Antibody variants against CutA1

The target is CutA1, a divalent ion tolerance protein from Actinomycetes. The site centers on a helix and the loop that follows it, flanked by another helix and the chain's C-terminal tail. All structures and binding effects here are computed rather than measured, so they may be mistaken.

Target sequence: MGGQPDVCEIAITAPSVQWMDDFVRELIAEKLVAAVHLFEPVRSIYRWNGVVREEVEIRAAFHTRASLAPHVLERLHATHPFQVPGMVVLPIEGGNPDYLAWIYSETQGSD

Starting antibody Fv: VH: QITLKESGPTLVKPTQTLTLTCTVSGFSLTSLSVHWIRQPPGKALEWLGVIYGLGDKKYNAAFMSRLTITKDNSKNQVVLTMNNMDPVDTATYYCARRNYDFGSFAYWGQGTLVTVSS VL: DIQMTQSPSSLSASVGDRVTITCKASQDINLALAWYQQKPGKAPKLLIYDASSRETGVPDRFSGSGYGTDFTFTISSLQPEDIATYFCQQRFTSRPTFGQGTKLEIK

The two are predicted to dock like this:
Amino acid sequence: MGGQPDVCEIAITAPSVQWMDDFVRELIAEKLVAAVHLFEPVRSIYRWNGVVREEVEIRAAFHTRASLAPHVLERLHATHPFQVPGMVVLPIEGGNPDYLAWIYSETQGSD
Amino acid sequence: QITLKESGPTLVKPTQTLTLTCTVSGFSLTSLSVHWIRQPPGKALEWLGVIYGLGDKKYNAAFMSRLTITKDNSKNQVVLTMNNMDPVDTATYYCARRNYDFGSFAYWGQGTLVTVSS
Amino acid sequence: DIQMTQSPSSLSASVGDRVTITCKASQDINLALAWYQQKPGKAPKLLIYDASSRETGVPDRFSGSGYGTDFTFTISSLQPEDIATYFCQQRFTSRPTFGQGTKLEIK
């Protein structure tokens, strides 16, 4: 297993389609992520400042190297319109080896 | 303690190239972005551009034809180069960094006033 | 680019007064707005981020509110050391823009 890619899925939500489209396209163009799966708008239900809120949000799943996740987070915090942006990083423990290698080929090396 | 400090000439002549250096401490240039922002006397702040941890850059469209931002990660230095200076470019030049957690400019250098005149 | 328009451009007030400054964005920026204080010859100092959150060490008399396009910055009881110019700034896009500033003086 020498050379197995260390990759992750990053899940991000945001309240604005325009913001998400711009964010996605910027990250792909800069090779910070290899691919993005954009979902239909979701209902987001959560507690904030003691109140249960319901919002419509845009969810996206990004595939990239684990080492690039901190850089994605910096970009997220620079412009994201929420005080606490929803971002989680999910390690990819396996999958189609050709797909996982492709993620590396399409992203910046930060070795 | 996070610090940024601008250095370079305080007087340049019209048509000359300005080179300013921002020396940083308390964080890694491989991880976090550094911005250049200027303020003409008595006027609003103007964002000039950014260099990101991985070395990619973005510039304000109004300046991009004559603006270059580079860095040396090992020296903790970010360099602003602006060609063809004009008296209207007289301003205090700042380097600044966003707070990692909330994205607003929490860290500023003291600034350096650059005067462009004969 | 997103234009940030502040009002008023200058104002004078007495110590103890409530001071209100407004900032209008040319498009919806949700909460992505900050307020800065700048004293003569000094770099800007961040006071408020995300429209209403106070930066560490900033006195309680400074507050912010708003969402979308209309934002308000308030000093609840003006102190002599609050003489400065105050700026708003949007971070909704990767090309931040600043308001023109409001110069605050003590009568």

H: marks heavy-chain residues, L: marks light-chain residues, and target residues have no prefix. Numbering is sequential along each chain.

The first variant is H:D56N, in CDR-H2. H:Asp56 forms a salt bridge with Arg75 but also lies near the negatively charged Glu30. The variant is predicted to bind more tightly than the start and becomes the running best. H:Asn56 rests against Glu30 and hydrogen bonds to Gln108, while L:Leu31 gains a backbone-to-backbone hydrogen bond with Pro81. Relieving repulsion while keeping a small polar side chain probably outweighs the lost salt bridge.

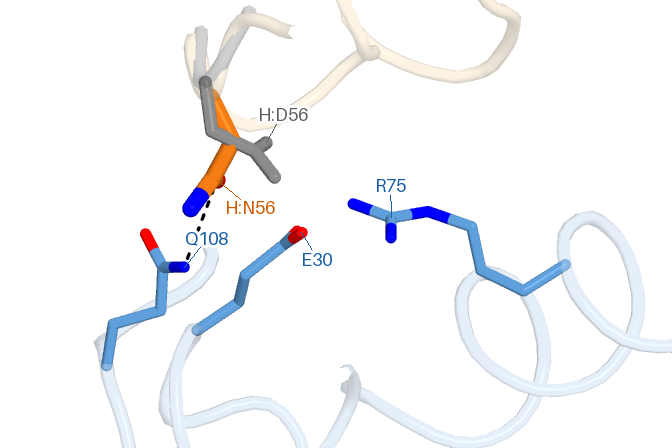
H:D56N with Glu30, Arg75 and Gln108, showing the old side chain in gray, the new one in orange and target residues in blue. Each close-up shows one of several predicted models, with close polar atoms joined by dashes; the text follows the consensus of the predictions, so the two can differ.

L:R91T alters CDR-L3, where L:Arg91 hydrogen bonds to the backbone of His77 and His80. Predicted binding is greatly reduced. No reliable bound arrangement emerges, so new contacts cannot be described. The C-terminal end of a helix exposes carbonyl oxygens that suit a positive hydrogen-bond donor, and threonine is probably too short to reach them.

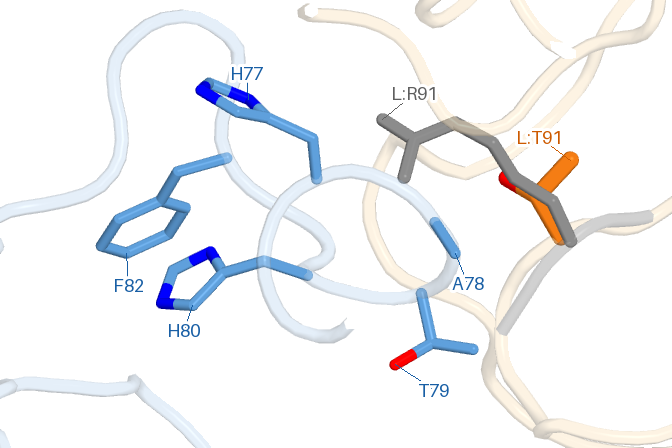
L:R91T overlaid on the earlier design's pose, with His77, Ala78 and His80.

Next door, L:F92L replaces a ring that lies against Trp19 and Pro81. Predicted binding is essentially unchanged, and the running best keeps phenylalanine. Leucine retains only the Pro81 contact. Elsewhere H:Leu54 gains contact with Leu68, while the hydrogen bonds from H:Arg98 to Ala78 and L:Leu31 to Pro81 disappear. Either these changes offset one another or the lost contacts contribute little.

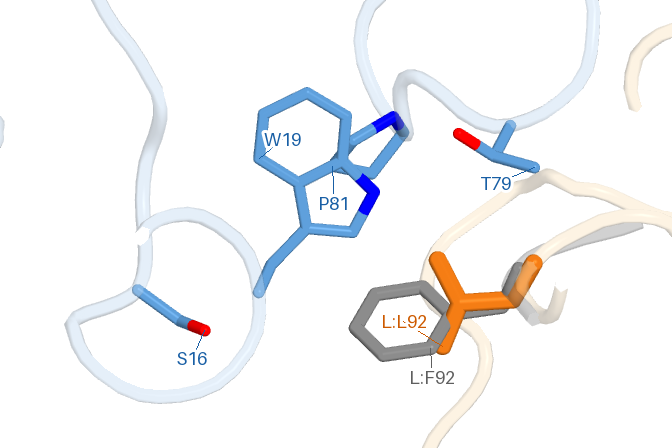
L:F92L with Ser16, Trp19, Thr79 and Pro81.

L:R91D puts aspartate in place of the arginine bonded to the His77 and His80 backbone. This variant comes out far behind in the prediction and cannot be placed on the target with confidence. A carboxylate cannot donate those hydrogen bonds, and its negative charge is likely unwelcome at this end of a helix.

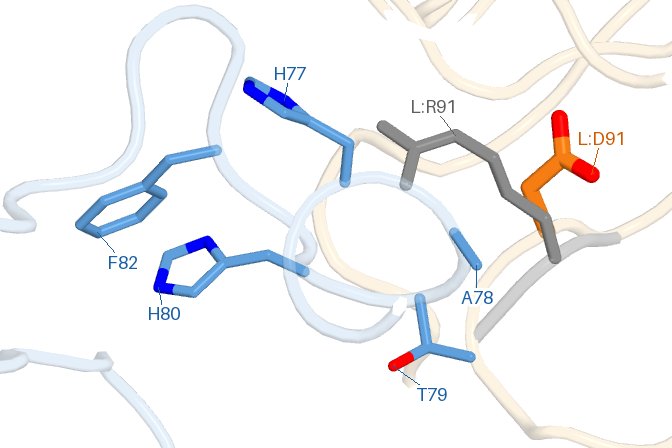
L:R91D overlaid on the earlier design's pose, with His77, Ala78 and His80.

H:N56Y exchanges the asparagine touching Glu30 and Gln108 for tyrosine. The edit is computed to be strongly unfavorable, so asparagine stays. The resulting complex is too uncertain to interpret in detail. Tyrosine is also neutral, which suggests that removing the negative charge helps only if the replacement is compact enough to fit.

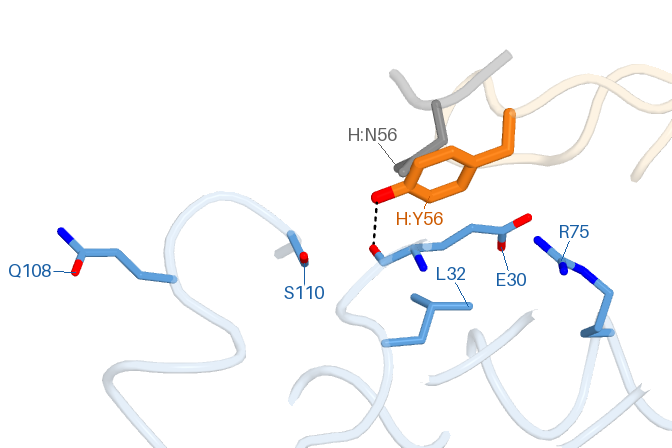
H:N56Y with Glu30, Leu32, Arg75, Gln108 and Ser110.

With L:R91V, valine takes over from the arginine that reaches the main chain of His77 and His80. The variant is predicted to bind far more weakly, and its position on the target is unresolved. Valine's short, branched hydrocarbon presumably leaves the carbonyls without a partner.

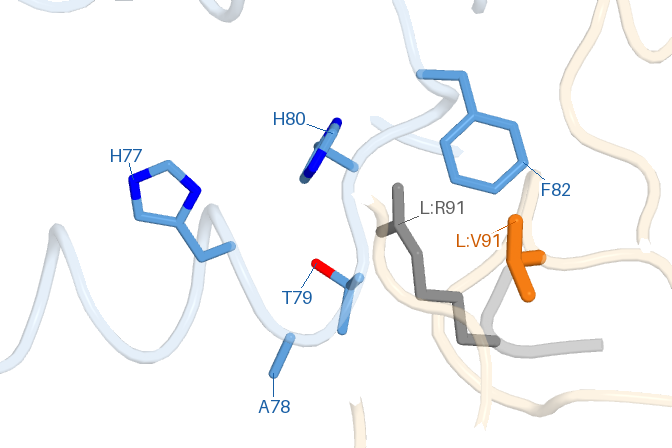
L:R91V with His77, Ala78, Thr79, His80 and Phe82.

L:F92Y adds a hydroxyl to the ring contacting Trp19 and Pro81. It comes out about level in the prediction and is not carried forward. Tyrosine preserves the ring's contacts, although the backbone bond between L:Leu31 and Pro81 is lost. Taken with the leucine result, this suggests that various sizable side chains will serve if they offer Pro81 a nonpolar surface.

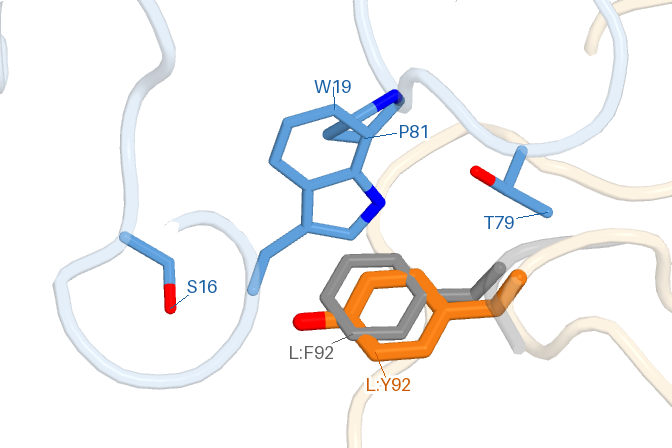
L:F92Y with Ser16, Trp19, Thr79 and Pro81.

In CDR-H3, H:R98Y replaces an arginine that leans on Ala78 and hydrogen bonds to its backbone. The edit is predicted to impair binding and is set aside. Tyrosine still touches Ala78 but lacks the hydrogen bond. The contact of H:Leu32 with Glu74 and the bond from L:Leu31 to Pro81 also go. A rigid ring seems a poor substitute for a flexible, charged donor here.

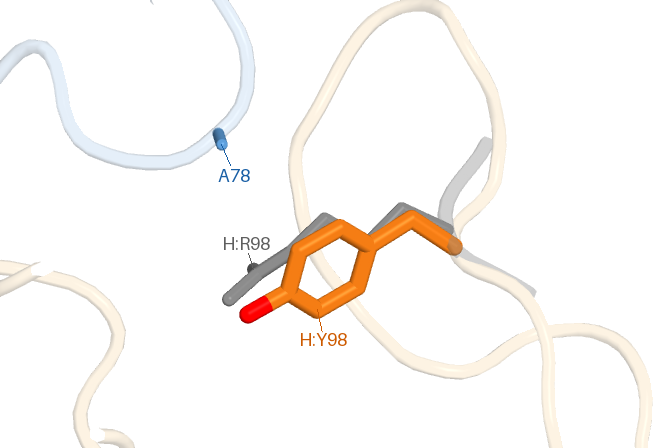
H:R98Y beside Ala78.

L:R91G swaps arginine for glycine at the position bonded to the backbone of His77 and His80. Predicted binding is sharply reduced, with no dependable picture of the complex. Glycine has no side chain to clash, so the likely cost is the loss of arginine's interactions, perhaps compounded by a looser loop.

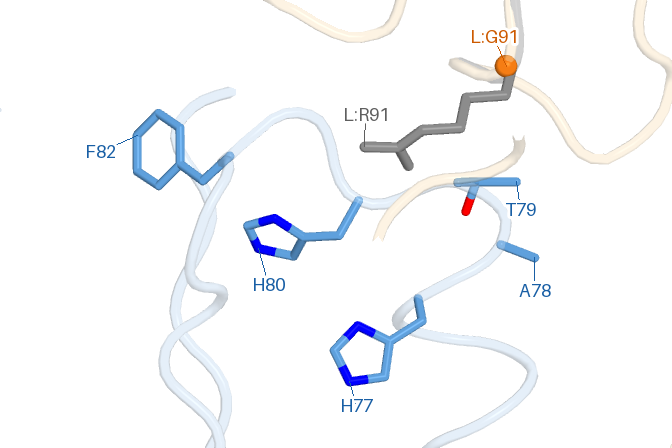
L:R91G overlaid on the earlier design's pose, with His77, Ala78 and His80.

H:S33D falls in CDR-H1, where H:Ser33 hydrogen bonds to Glu74 through its backbone and its hydroxyl. The variant is predicted to bind much more weakly, and serine is kept. Its new contacts cannot be assigned reliably, but aspartate would replace a donor with a negative charge beside Glu74, probably turning attraction into repulsion.

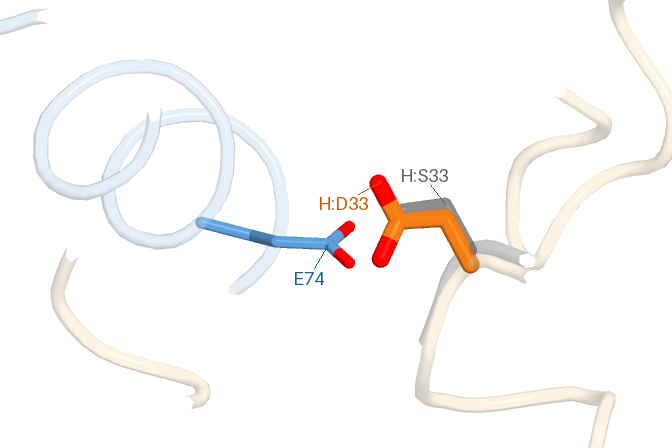
H:S33D overlaid on the earlier design's pose, with Glu74.

H:R98W introduces tryptophan where arginine touches Ala78 and bonds to its carbonyl. This edit is computed to be highly unfavorable and yields no trustworthy binding geometry. Tryptophan is bulkier than tyrosine and fares worse, consistent with crowding that adds to the loss of arginine's charge and hydrogen bond.

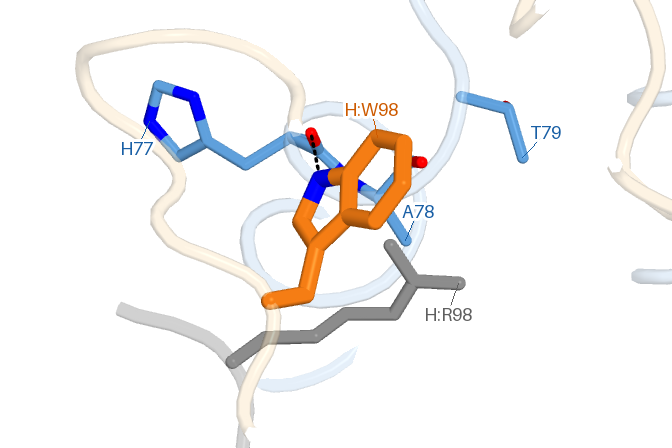
H:R98W with His77, Ala78 and Thr79.

L:R91L substitutes leucine for the arginine engaging the His77 and His80 backbone. It is predicted to impair binding severely, and how the antibody would sit is unclear. Leucine can mimic part of arginine's hydrocarbon stem, so the result points to the charged tip as the part that matters.

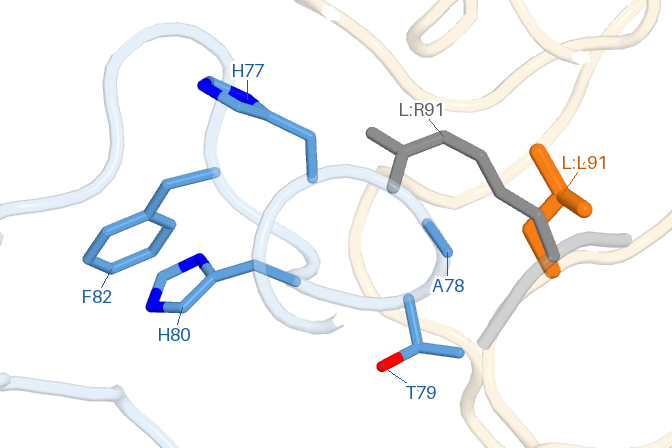
L:R91L overlaid on the earlier design's pose, with His77, Ala78 and His80.

H:D101N changes a CDR-H3 aspartate whose backbone hydrogen bonds to His77. The variant comes out ahead in the prediction, and the edit joins H:D56N in the running best. H:Asn101 makes the same backbone bond, and H:Lys58 gains packing against Glu26. The local contacts do not explain the improvement. One possibility is that a neutral amide is easier than a carboxylate to shield from water at the interface.

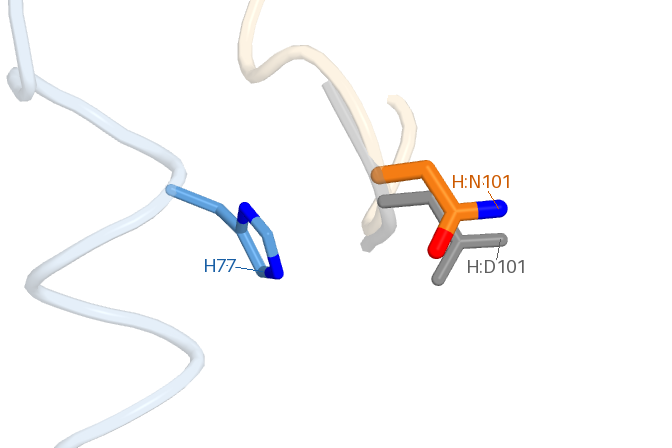
H:D101N beside His77.

L:R91H is made on this new running best, in which L:Arg91 hydrogen bonds to the backbone of His77, Ala78 and His80. It comes out far behind in the prediction, without a well-defined bound position. Histidine can donate hydrogen bonds, but it is shorter and usually neutral, and probably cannot span these carbonyls as arginine does.

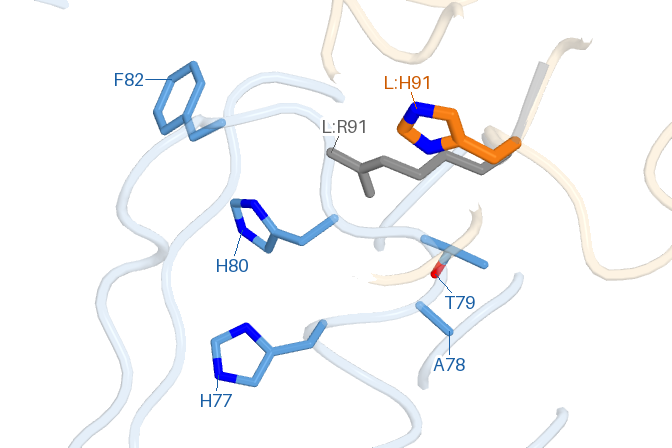
L:R91H overlaid on the earlier design's pose, with His77, Ala78 and His80.

In CDR-L1, L:N30Y replaces an asparagine that rests on Pro81. Predicted binding is improved, and the edit is added to the running best. L:Tyr30 keeps the Pro81 contact and extends to Pro15 and Ser16. Elsewhere the backbone of H:Leu54 gains a hydrogen bond to Gln108, and L:Asp50 loses contact with Gln83. Aromatic rings pair well with proline, so the gain plausibly comes from bridging these neighboring target loops.

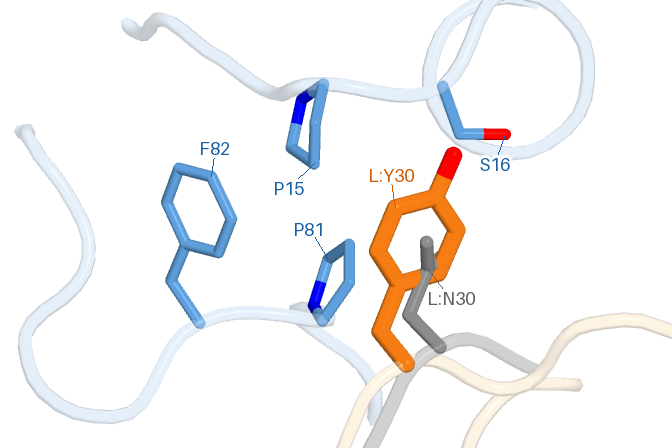
L:N30Y with Pro15, Ser16, Pro81 and Phe82.

H:G103P places proline in CDR-H3, where H:Gly103 only grazes His77 and Ala78. The variant is predicted to bind more weakly, so glycine remains. Proline makes fuller contact with those residues, H:Asn56 trades packing against Glu30 for a hydrogen bond to it, and L:Tyr30 bonds to the Pro15 backbone. However, H:Arg98 and H:Tyr100 lose their hydrogen bonds to the backbone of Ala78 and Pro70, respectively. Proline's constrained ring may reshape the loop at a cost that the added contacts do not repay.

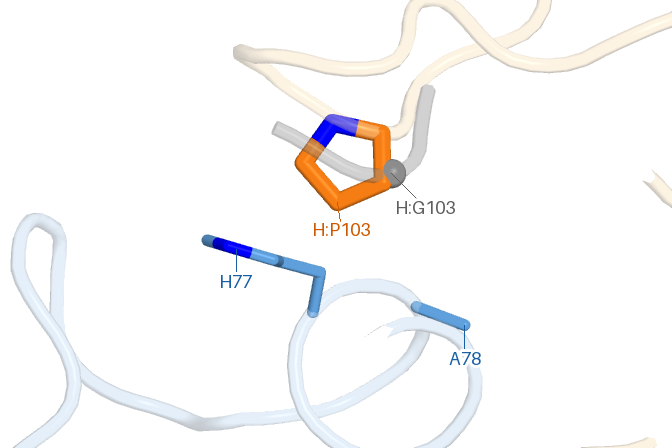
H:G103P with His77 and Ala78.

L:L31W enlarges the CDR-L1 leucine lying along Pro81, Phe82 and Gln83. Predicted binding is about the same, and the edit is not kept. Tryptophan touches Phe82 and Gln83 and forms a backbone-to-backbone hydrogen bond with Pro81, while L:Asp50 regains contact with Gln83. Leucine apparently covers this stretch well enough that a larger ring adds little.

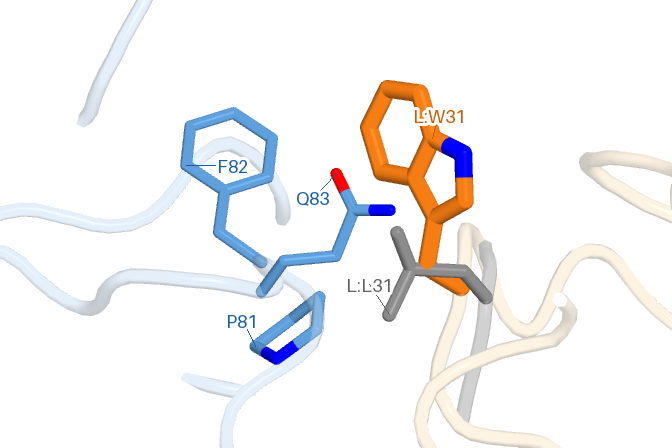
L:L31W with Pro81, Phe82 and Gln83.

The best design overall combines H:D56N, H:D101N and L:N30Y. It is predicted to bind far more tightly than the start, and its interface is modelled with confidence.

Final sequence: VH: QITLKESGPTLVKPTQTLTLTCTVSGFSLTSLSVHWIRQPPGKALEWLGVIYGLGNKKYNAAFMSRLTITKDNSKNQVVLTMNNMDPVDTATYYCARRNYNFGSFAYWGQGTLVTVSS VL: DIQMTQSPSSLSASVGDRVTITCKASQDIYLALAWYQQKPGKAPKLLIYDASSRETGVPDRFSGSGYGTDFTFTISSLQPEDIATYFCQQRFTSRPTFGQGTKLEIK

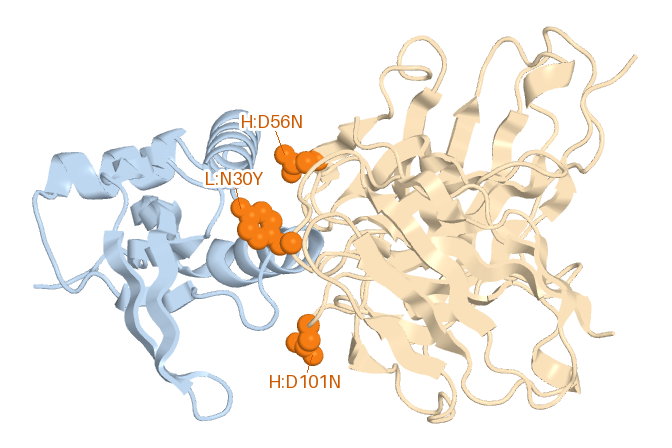
The whole final complex, with the target in pale blue, the binder in pale orange and the side chains from H:D56N, H:D101N and L:N30Y as orange spheres.

Against this target, the predictions favor hydrogen-bond donors along the central helix and at its end. L:Arg91 serves the backbone of His77 and His80, and no replacement tried comes close. H:Arg98 serves the Ala78 backbone, and the small hydroxyl side chain of H:Ser33 suits Glu74. H:Tyr100 also lies along this helix, and H:Lys58 forms salt bridges with Glu26 and Glu30, though no variant tests either.

Around that core, the predictions prefer neutral asparagine to aspartate at H:56 and H:101, and tyrosine at L:30 to reach from Pro81 to Pro15 and Ser16. They are more tolerant at L:92, where phenylalanine, leucine and tyrosine are comparable, and at L:31, where leucine and tryptophan are. They disfavor giving up the arginine at L:91, a negative charge at H:33, bulky rings at H:56 or H:98, and proline at H:103.